# A nanobody against a CHRD domain-containing protein from Bacillales

Target sequence: MEQFFIADLKGQNEVPPVDSDAFGVAKFVANKSCTKIKFVLKVNNIDNFVQAHIHKGDRDENGPVLVFLFGADLATLSEQNGITTRKGVVTGVITDDDIVKNDVGVKCVSDLLELMREERTYVNVHTEQNLAGEIRGQIVSTKRRRPHR

Starting nanobody, numbered sequentially like the target: QVQLVESGGGLVQAGGSLRLACIASGRTFSIYNMAWFRQAPGKEREFVAAIDWDGDFTYYGESVKGRFTISRDNAKNTVYLQMNRLKPEDTAVYFCAASTSKHGFVQLLSGYAFWGQGTQVTVSS

Modelled complex:
Amino acid sequence: MEQFFIADLKGQNEVPPVDSDAFGVAKFVANKSCTKIKFVLKVNNIDNFVQAHIHKGDRDENGPVLVFLFGADLATLSEQNGITTRKGVVTGVITDDDIVKNDVGVKCVSDLLELMREERTYVNVHTEQNLAGEIRGQIVSTKRRRPHR
Amino acid sequence: QVQLVESGGGLVQAGGSLRLACIASGRTFSIYNMAWFRQAPGKEREFVAAIDWDGDFTYYGESVKGRFTISRDNAKNTVYLQMNRLKPEDTAVYFCAASTSKHGFVQLLSGYAFWGQGTQVTVSS
């Protein structure tokens, strides 16, 4: 059975809270074998968007990066201009190769999904004016299904 | 190397329908997303719709949402754009595009490395 997750991103969810007009939603679909996660990250009214990540952490804490959703090639950040848009959509696929080296025991997609099911992870969108995060949302399980054909 | 060929354009009256097709060939296993963009004379190329190569995700520009439907047939390496309730402002050259980027924006031109030559759609009032 495929597993579905959602995060609703707001400045008020940052730790400490950020006063921002930006908001967003991230949706995740894990395959049955727990070897990859497809995602869609939608952001609205975002200025100077530079990176997005999944972090380990509860709602009231900040924690380490586990996966880059956008901006993963940090070695080329000098060429990366922040993206300003009223509406933006980022898509991608997370596999074991996308797991950032960490000290919290996440080595593969299956480990990441364990934390996601426990609500121990969050999405964070980083901007030039808010490098620690502009909008944030805890990842929670959902019963939503993919659109039928 | 991916090659894209569009078809299905033409002249249609306002309120009518057209179905565009885009056939991909070459290294199609490297494609993550397919999209349609359009360009009216004197305007910048704008995003119309995108779909995952495996079909799990679709996204539409606001001006076409509810009227256009993107779909795919991987057995034929083909992506379709069904365009209903066409308006004169839909008149443009429609381009098929393919992305080989694993993580990227679907609505930005820079997210797509491969492009077809375009097919003209003209909607008369």

All structures and outcomes here came from computation, and no affinity was measured.

## CDR2 and the CDR3 loop

The first variant combined D to K at position 56 with G to I at position 104, and its predicted interaction with the target benefited. In CDR2, D56 had formed salt bridges with target K38 and R146, whereas K56 paired with target E2. In CDR3, I104 kept the glycine's backbone hydrogen bond to target T91. Nearby, binder Y59 gained a hydrogen bond to T91, while binder K102 stopped packing against target V93. Isoleucine may have stiffened the loop in a strand-like shape, but neither replacement was tested alone. This variant became the reference, the design against which the next variants were made and judged.

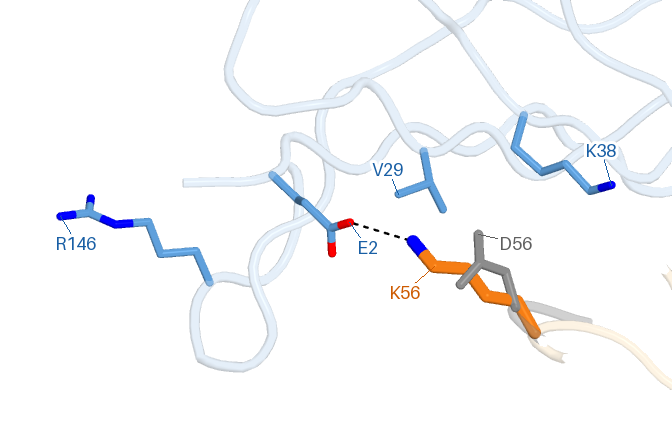
D to K at position 56 is shown near target E2, V29, K38 and R146, with the old side chain gray, the new one orange and target residues blue. Throughout, dashed lines are the polar contacts of just the one model drawn; the description keeps to bonds found in a majority of the models.

As a result of K to S at position 102 and H to N at position 103, much predicted affinity was lost. K102 had made hydrogen bonds to target V93 and T95 and salt bridges with target D97 and D98, while the short serine only grazed target T91. Asparagine preserved the histidine's packing against target F39 and L69 and its hydrogen bonds to the backbone of F68 and L69, but lost contact with target G92 and V93. Neighbouring CDR3 residues had thus both loosened their hold on one stretch of the target, and the reference stood.

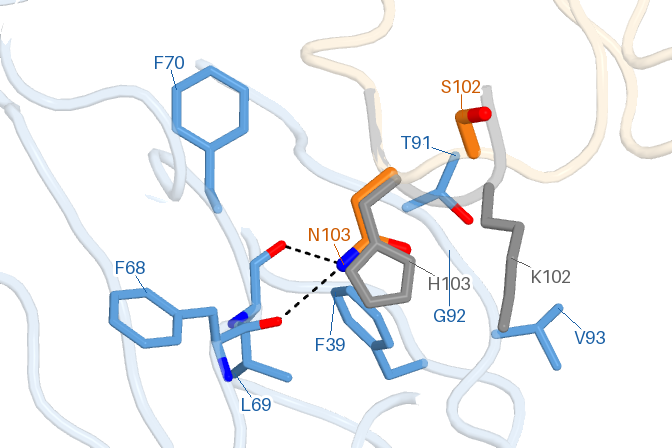
K to S at position 102 and H to N at position 103 are shown with target F39, F68, L69, F70 and T91 to V93.

The bottom line on F to G at position 105 with L to Y at position 108 was far poorer predicted binding. F105 had occupied a hydrophobic pocket formed by target F49, F70, I83, G88 and V90, and L108 had rested against I83. The variant could not be placed reliably on the target, so its contacts were unknown. Emptying the pocket was a plausible cause, although the tyrosine may have contributed. Neither replacement was kept.

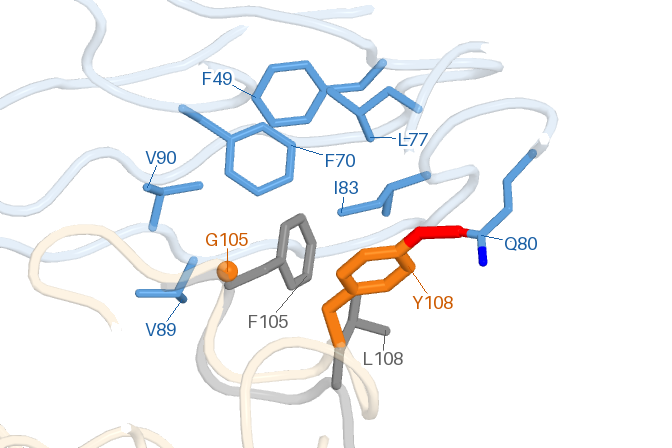
F to G at position 105 and L to Y at position 108 are shown with target residues including F49, F70, I83 and V90.

With K to S at position 102 alone, the modelled interaction suffered. Serine again failed to reach target T95, D97 and D98, merely brushing T91, G92 and V93. This isolated the value of the lysine, probably its long reach and positive charge beside an acidic patch. The loss was smaller than when position 103 had also changed, suggesting that the histidine made its own contribution. K102 stayed.

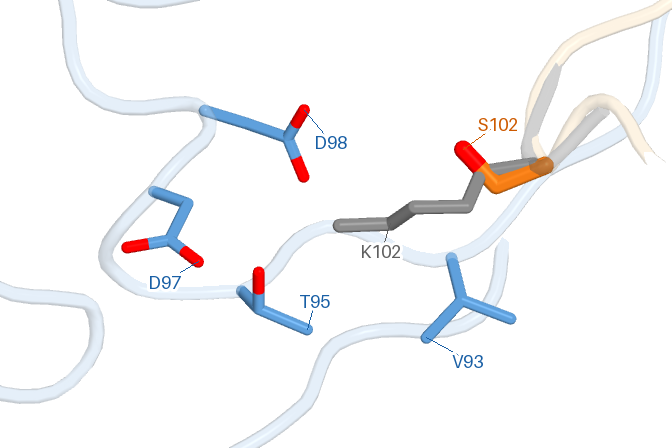
K to S at position 102 is shown with target V93, T95, D97 and D98.

## Around target K38, T91 and the hydrophobic pocket

As a result of D to Y at position 52, predicted affinity fell sharply. This CDR2 aspartate had lain against target K38 and formed a salt bridge with it. Tyrosine instead met target T91, G92 and V93, donating a hydrogen bond to the V93 backbone. Binder F57 shifted from target K38 to T91, and both the K56 salt bridge and the Y59 hydrogen bond disappeared. The new contacts apparently could not repay the loss of a charge pair and the disturbance to its neighbours, so D52 remained.

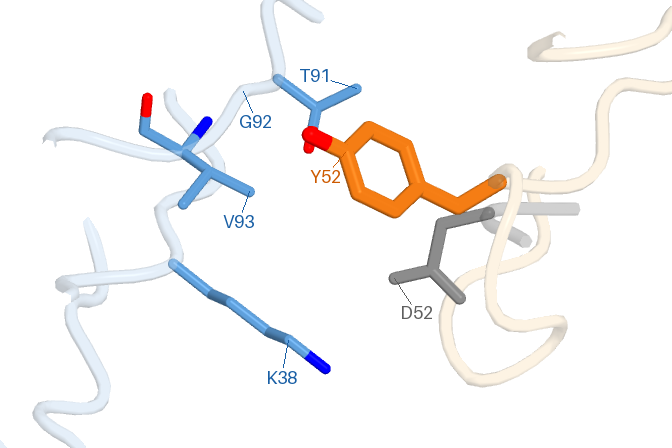
D to Y at position 52 is shown with target K38, T91, G92 and V93.

For I to L at position 104, the verdict was poorer predicted binding. The backbone hydrogen bond to target T91 survived and binder K102 gained packing against target D98, but binder V106 no longer lay against T91. Because the two side chains are isomers, shape was the likely issue: isoleucine branches next to the backbone and favors extended strands more than leucine does. The contacts alone did not establish this. Isoleucine was retained.

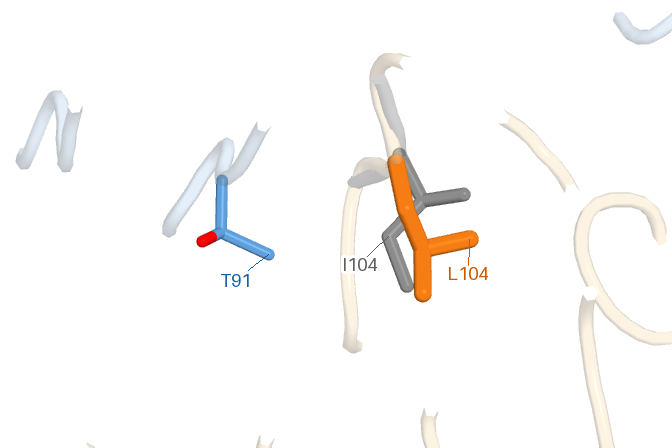
I to L at position 104 is shown beside target T91.

The computed interaction also suffered with Y to K at position 59 and F to M at position 105. Y59 had covered target V40, V89 and T91 and hydrogen-bonded to T91, whereas lysine kept only V89. Methionine reached most of the hydrophobic pocket but missed target F70. Binder F57 moved from target K38 toward V89 and T91, and the K56 salt bridge was lost. Each flexible chain seemed an incomplete substitute for a ring, though their costs could not be separated. The reference was unchanged.

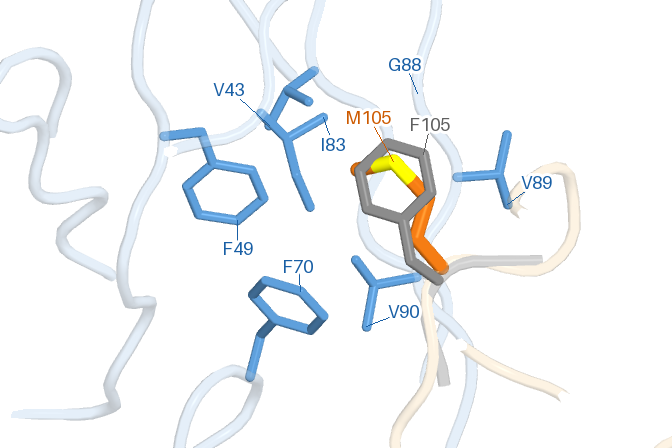
F to M at position 105 is shown among target residues including F49, F70, I83 and V90.

As a result of H to N at position 103 and L to F at position 108, predicted affinity was lost. Asparagine maintained the hydrogen bonds to the backbone of target F68, L69 and V93, but no longer packed against G92 and V93. F108 met target I83, just as leucine had. Binder K102 gained contact with V93 but lost its hydrogen bond to target T95, and binder Y59 packed less well at target T91. The histidine ring probably supplied a fit that hydrogen bonding alone could not, although F108 might have shared the blame. Both replacements were dropped.

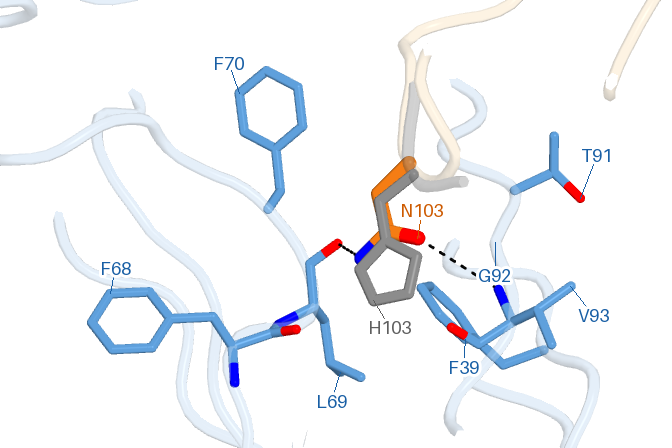
H to N at position 103 is shown with target F39, F68, L69, F70 and T91 to V93.

The upshot of I to T at position 104 with F to S at position 105 was much poorer predicted binding. No dependable bound arrangement emerged. Threonine preserved the branching of the isoleucine that had paired with target T91, but serine was small and polar where a phenyl ring had sat between target F49, F70 and V90. Loss of that hydrophobic anchor seemed the likelier explanation, and the reference held.

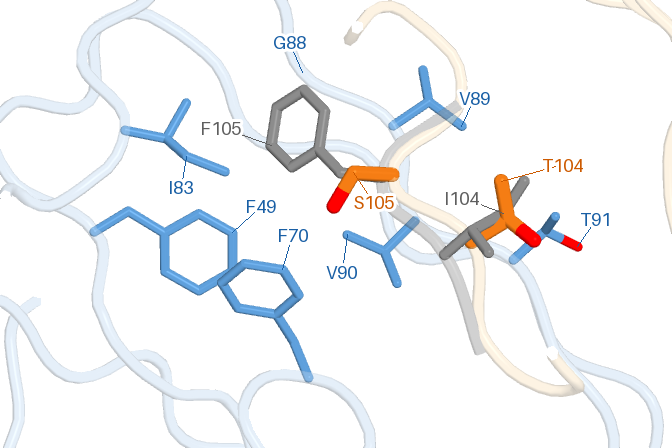
I to T at position 104 and F to S at position 105 are shown with target residues including F49, F70, V90 and T91.

The modelled interaction suffered greatly with Y to R at position 59 and F to L at position 105. Here too the position of the nanobody was uncertain. Leucine was hydrophobic but shorter than the ring it replaced in the pocket, while arginine brought charge where tyrosine had covered target V40 and V89. Either mismatch could have mattered, and neither replacement was carried forward.

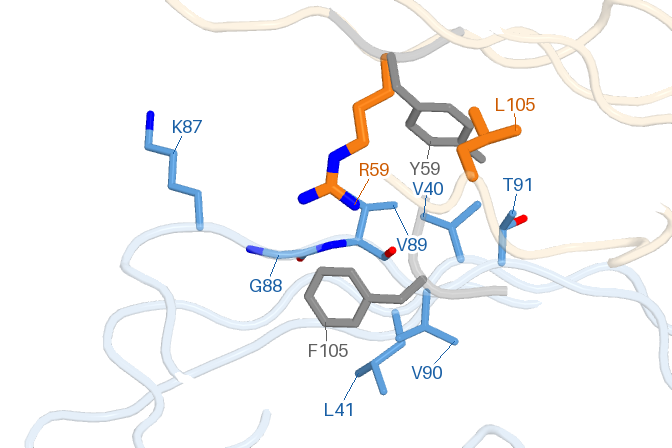
Y to R at position 59 and F to L at position 105 are shown near target V40 and K87 to T91, with the variant laid onto the reference's pose.

As a result of D to G at position 52 and Y to W at position 59, expected affinity dropped steeply. Glycine made no lasting contact, leaving target K38 without the D52 salt bridge. Tryptophan still lay against target V89 and T91, but lacked the tyrosine's contact with V40 and its hydrogen bond to T91. The K56 salt bridge also went, as did the packing of binder H103 against target L69. A larger ring evidently did not compensate for these losses, and the reference stood.

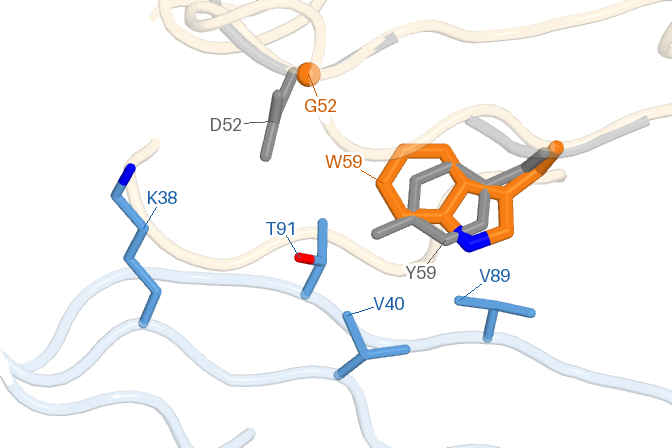
D to G at position 52 and Y to W at position 59 are shown with target K38, V40, V89 and T91.

## The CDR2 turn and the interface rim

The bottom line on G to W at position 55 was improved predicted binding. Glycine had made no consistent contact with the target. Tryptophan spread against target V29, K38 and V93, and its backbone formed a hydrogen bond to target R146. The broad indole probably gained by covering unused nonpolar surface, which can include the hydrocarbon stem of a lysine. The gain came despite loss of the salt bridge between binder K56 and target E2. This variant became the reference.

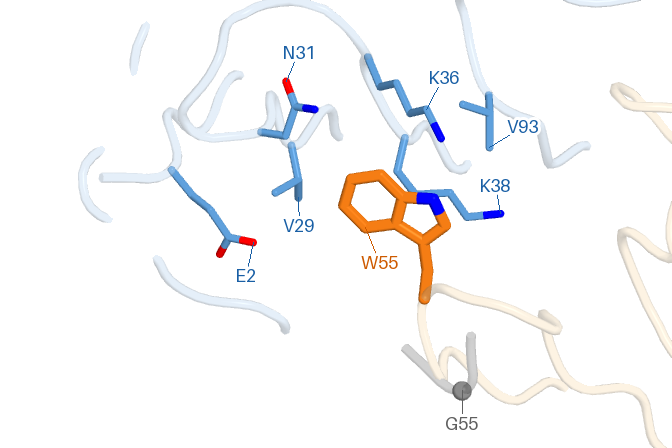
G to W at position 55 is shown with target residues including V29, K38 and V93, with the old binder laid onto the new pose.

With W to Y at position 55 and F to V at position 105, the predicted interaction suffered severely. Tyrosine kept target V29 and K38 but lost V93 and the backbone hydrogen bond to R146. Valine retained only target F70 from the whole hydrophobic pocket. Both side chains had shrunk, and the more extensive loss of contact at position 105 suggested that it mattered more. W55 and F105 were retained.

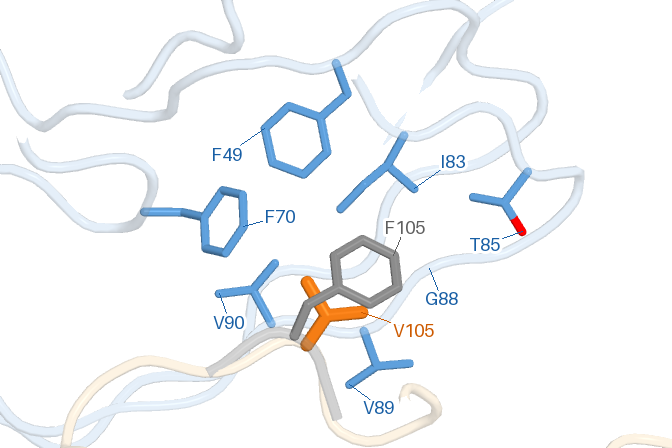
F to V at position 105 is shown with target residues including F49, F70, I83 and V90.

As a result of D to I at position 52 and I to F at position 104, much computed affinity was lost. I52 could not form the salt bridge with target K38 and only skimmed target T91. F104 kept the backbone hydrogen bond and added packing against T91, but binder W55, F57 and Y59 each lost an interaction. Binder K65 also came near target K87, an unfavorable meeting of like charges. The pattern suggested that CDR2 had been unsettled, and the variant was set aside.

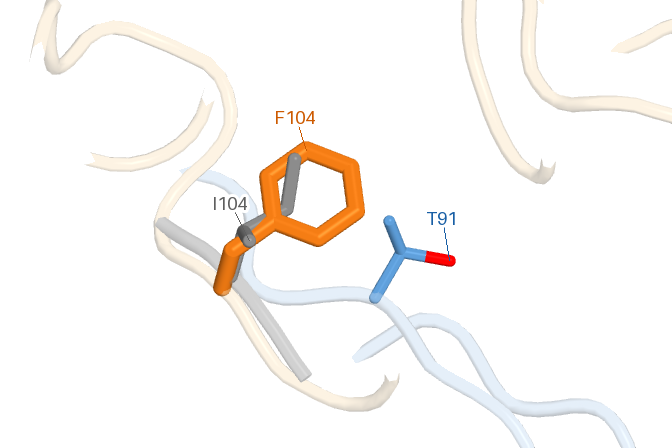
I to F at position 104 is shown beside target T91.

For K to D at position 56 with T to E at position 58, the result was improved predicted binding. K56 had been left without a regular partner in the reference. The restored aspartate lightly touched target R146 and R149, and E58, like the threonine before it, only brushed R149. These contacts did not explain the gain, although added negative charge near the target's arginine-rich end may have helped at longer range. Both replacements entered the new reference.

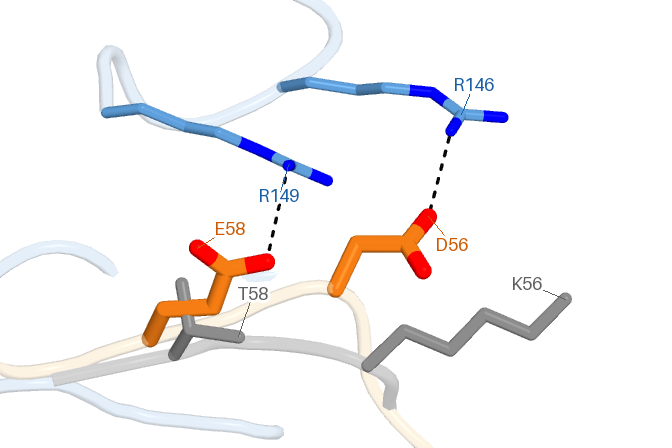
K to D at position 56 and T to E at position 58 are shown with target R146 and R149.

The modelled interaction suffered with D to F at position 52 and E to V at position 58. Phenylalanine exchanged the salt bridge with target K38 for packing against T91, and valine made only glancing contact with target H148 and R149. Binder W55, F57 and Y59 lost packing against target V93, K38 and V40, respectively, although F57 gained V89 and binder H103 gained V93. Removing acidic groups from a basic neighbourhood was a plausible cause. The reference was kept.

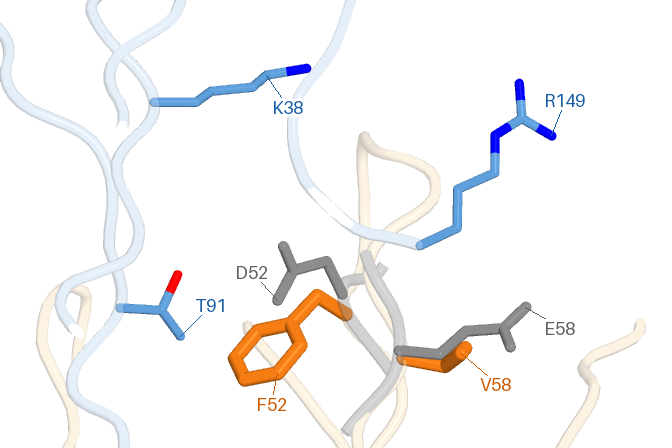
D to F at position 52 and E to V at position 58 are shown with target K38, T91 and R149.

As a result of L to F at position 109, predicted affinity was essentially neither gained nor lost. Neither side chain at this CDR3 position made sustained contact with the target, so the larger ring apparently had nothing to act on. Leucine stayed.

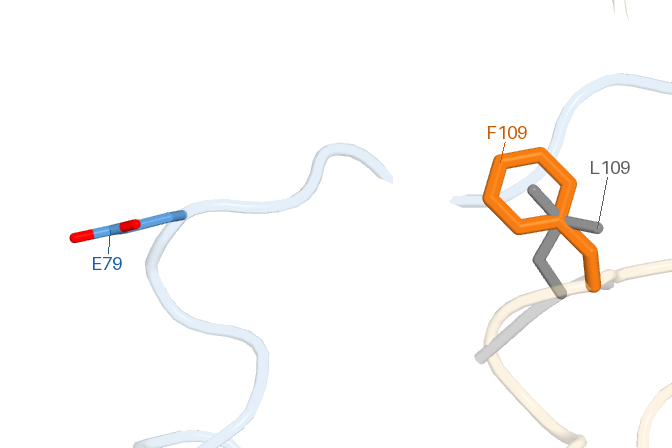
L to F at position 109 is shown with target E79.

## What the target wants from a binder

The best design carried G to W at position 55, T to E at position 58 and G to I at position 104, with position 56 back at its original aspartate. Its interface was modelled with confidence, and its predicted binding was far better than that of the starting nanobody.

Final sequence: QVQLVESGGGLVQAGGSLRLACIASGRTFSIYNMAWFRQAPGKEREFVAAIDWDWDFEYYGESVKGRFTISRDNAKNTVYLQMNRLKPEDTAVYFCAASTSKHIFVQLLSGYAFWGQGTQVTVSS

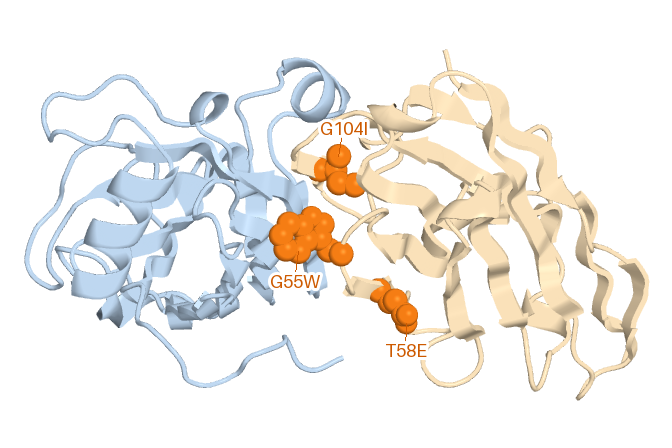
The final complex is shown with the target pale blue, the binder pale orange and the side chains that differ from the start as orange spheres.

In CDR3, the predictions favored an extended segment in which binder I104, V106 and Q107 hydrogen-bonded to the target backbone from K87 to T91, with isoleucine preferred over leucine at position 104. Binder F105 filled the pocket lined by target F49, F70, I83 and V90. Every variant lacking that ring fared worse, though each also carried another replacement. Binder H103 combined packing with hydrogen bonds to the backbone of target F68, L69 and V93, and position 102 called for a long, positive side chain near target D98.

In CDR2, they favored aspartate at position 52 opposite target K38, tryptophan at 55 over target V29, K38 and V93, and tyrosine at 59 across target V40, V89 and T91. Acidic residues at 56 and 58 were favored as a pair. Binder F57 and the framework salt bridge from E62 to target K87 supported the interface but were never varied.

The predictions argued against removing the charge at position 52 or 102, shrinking the side chain at 105, or expecting a gain from added bulk where, as at 109, it did not meet the target.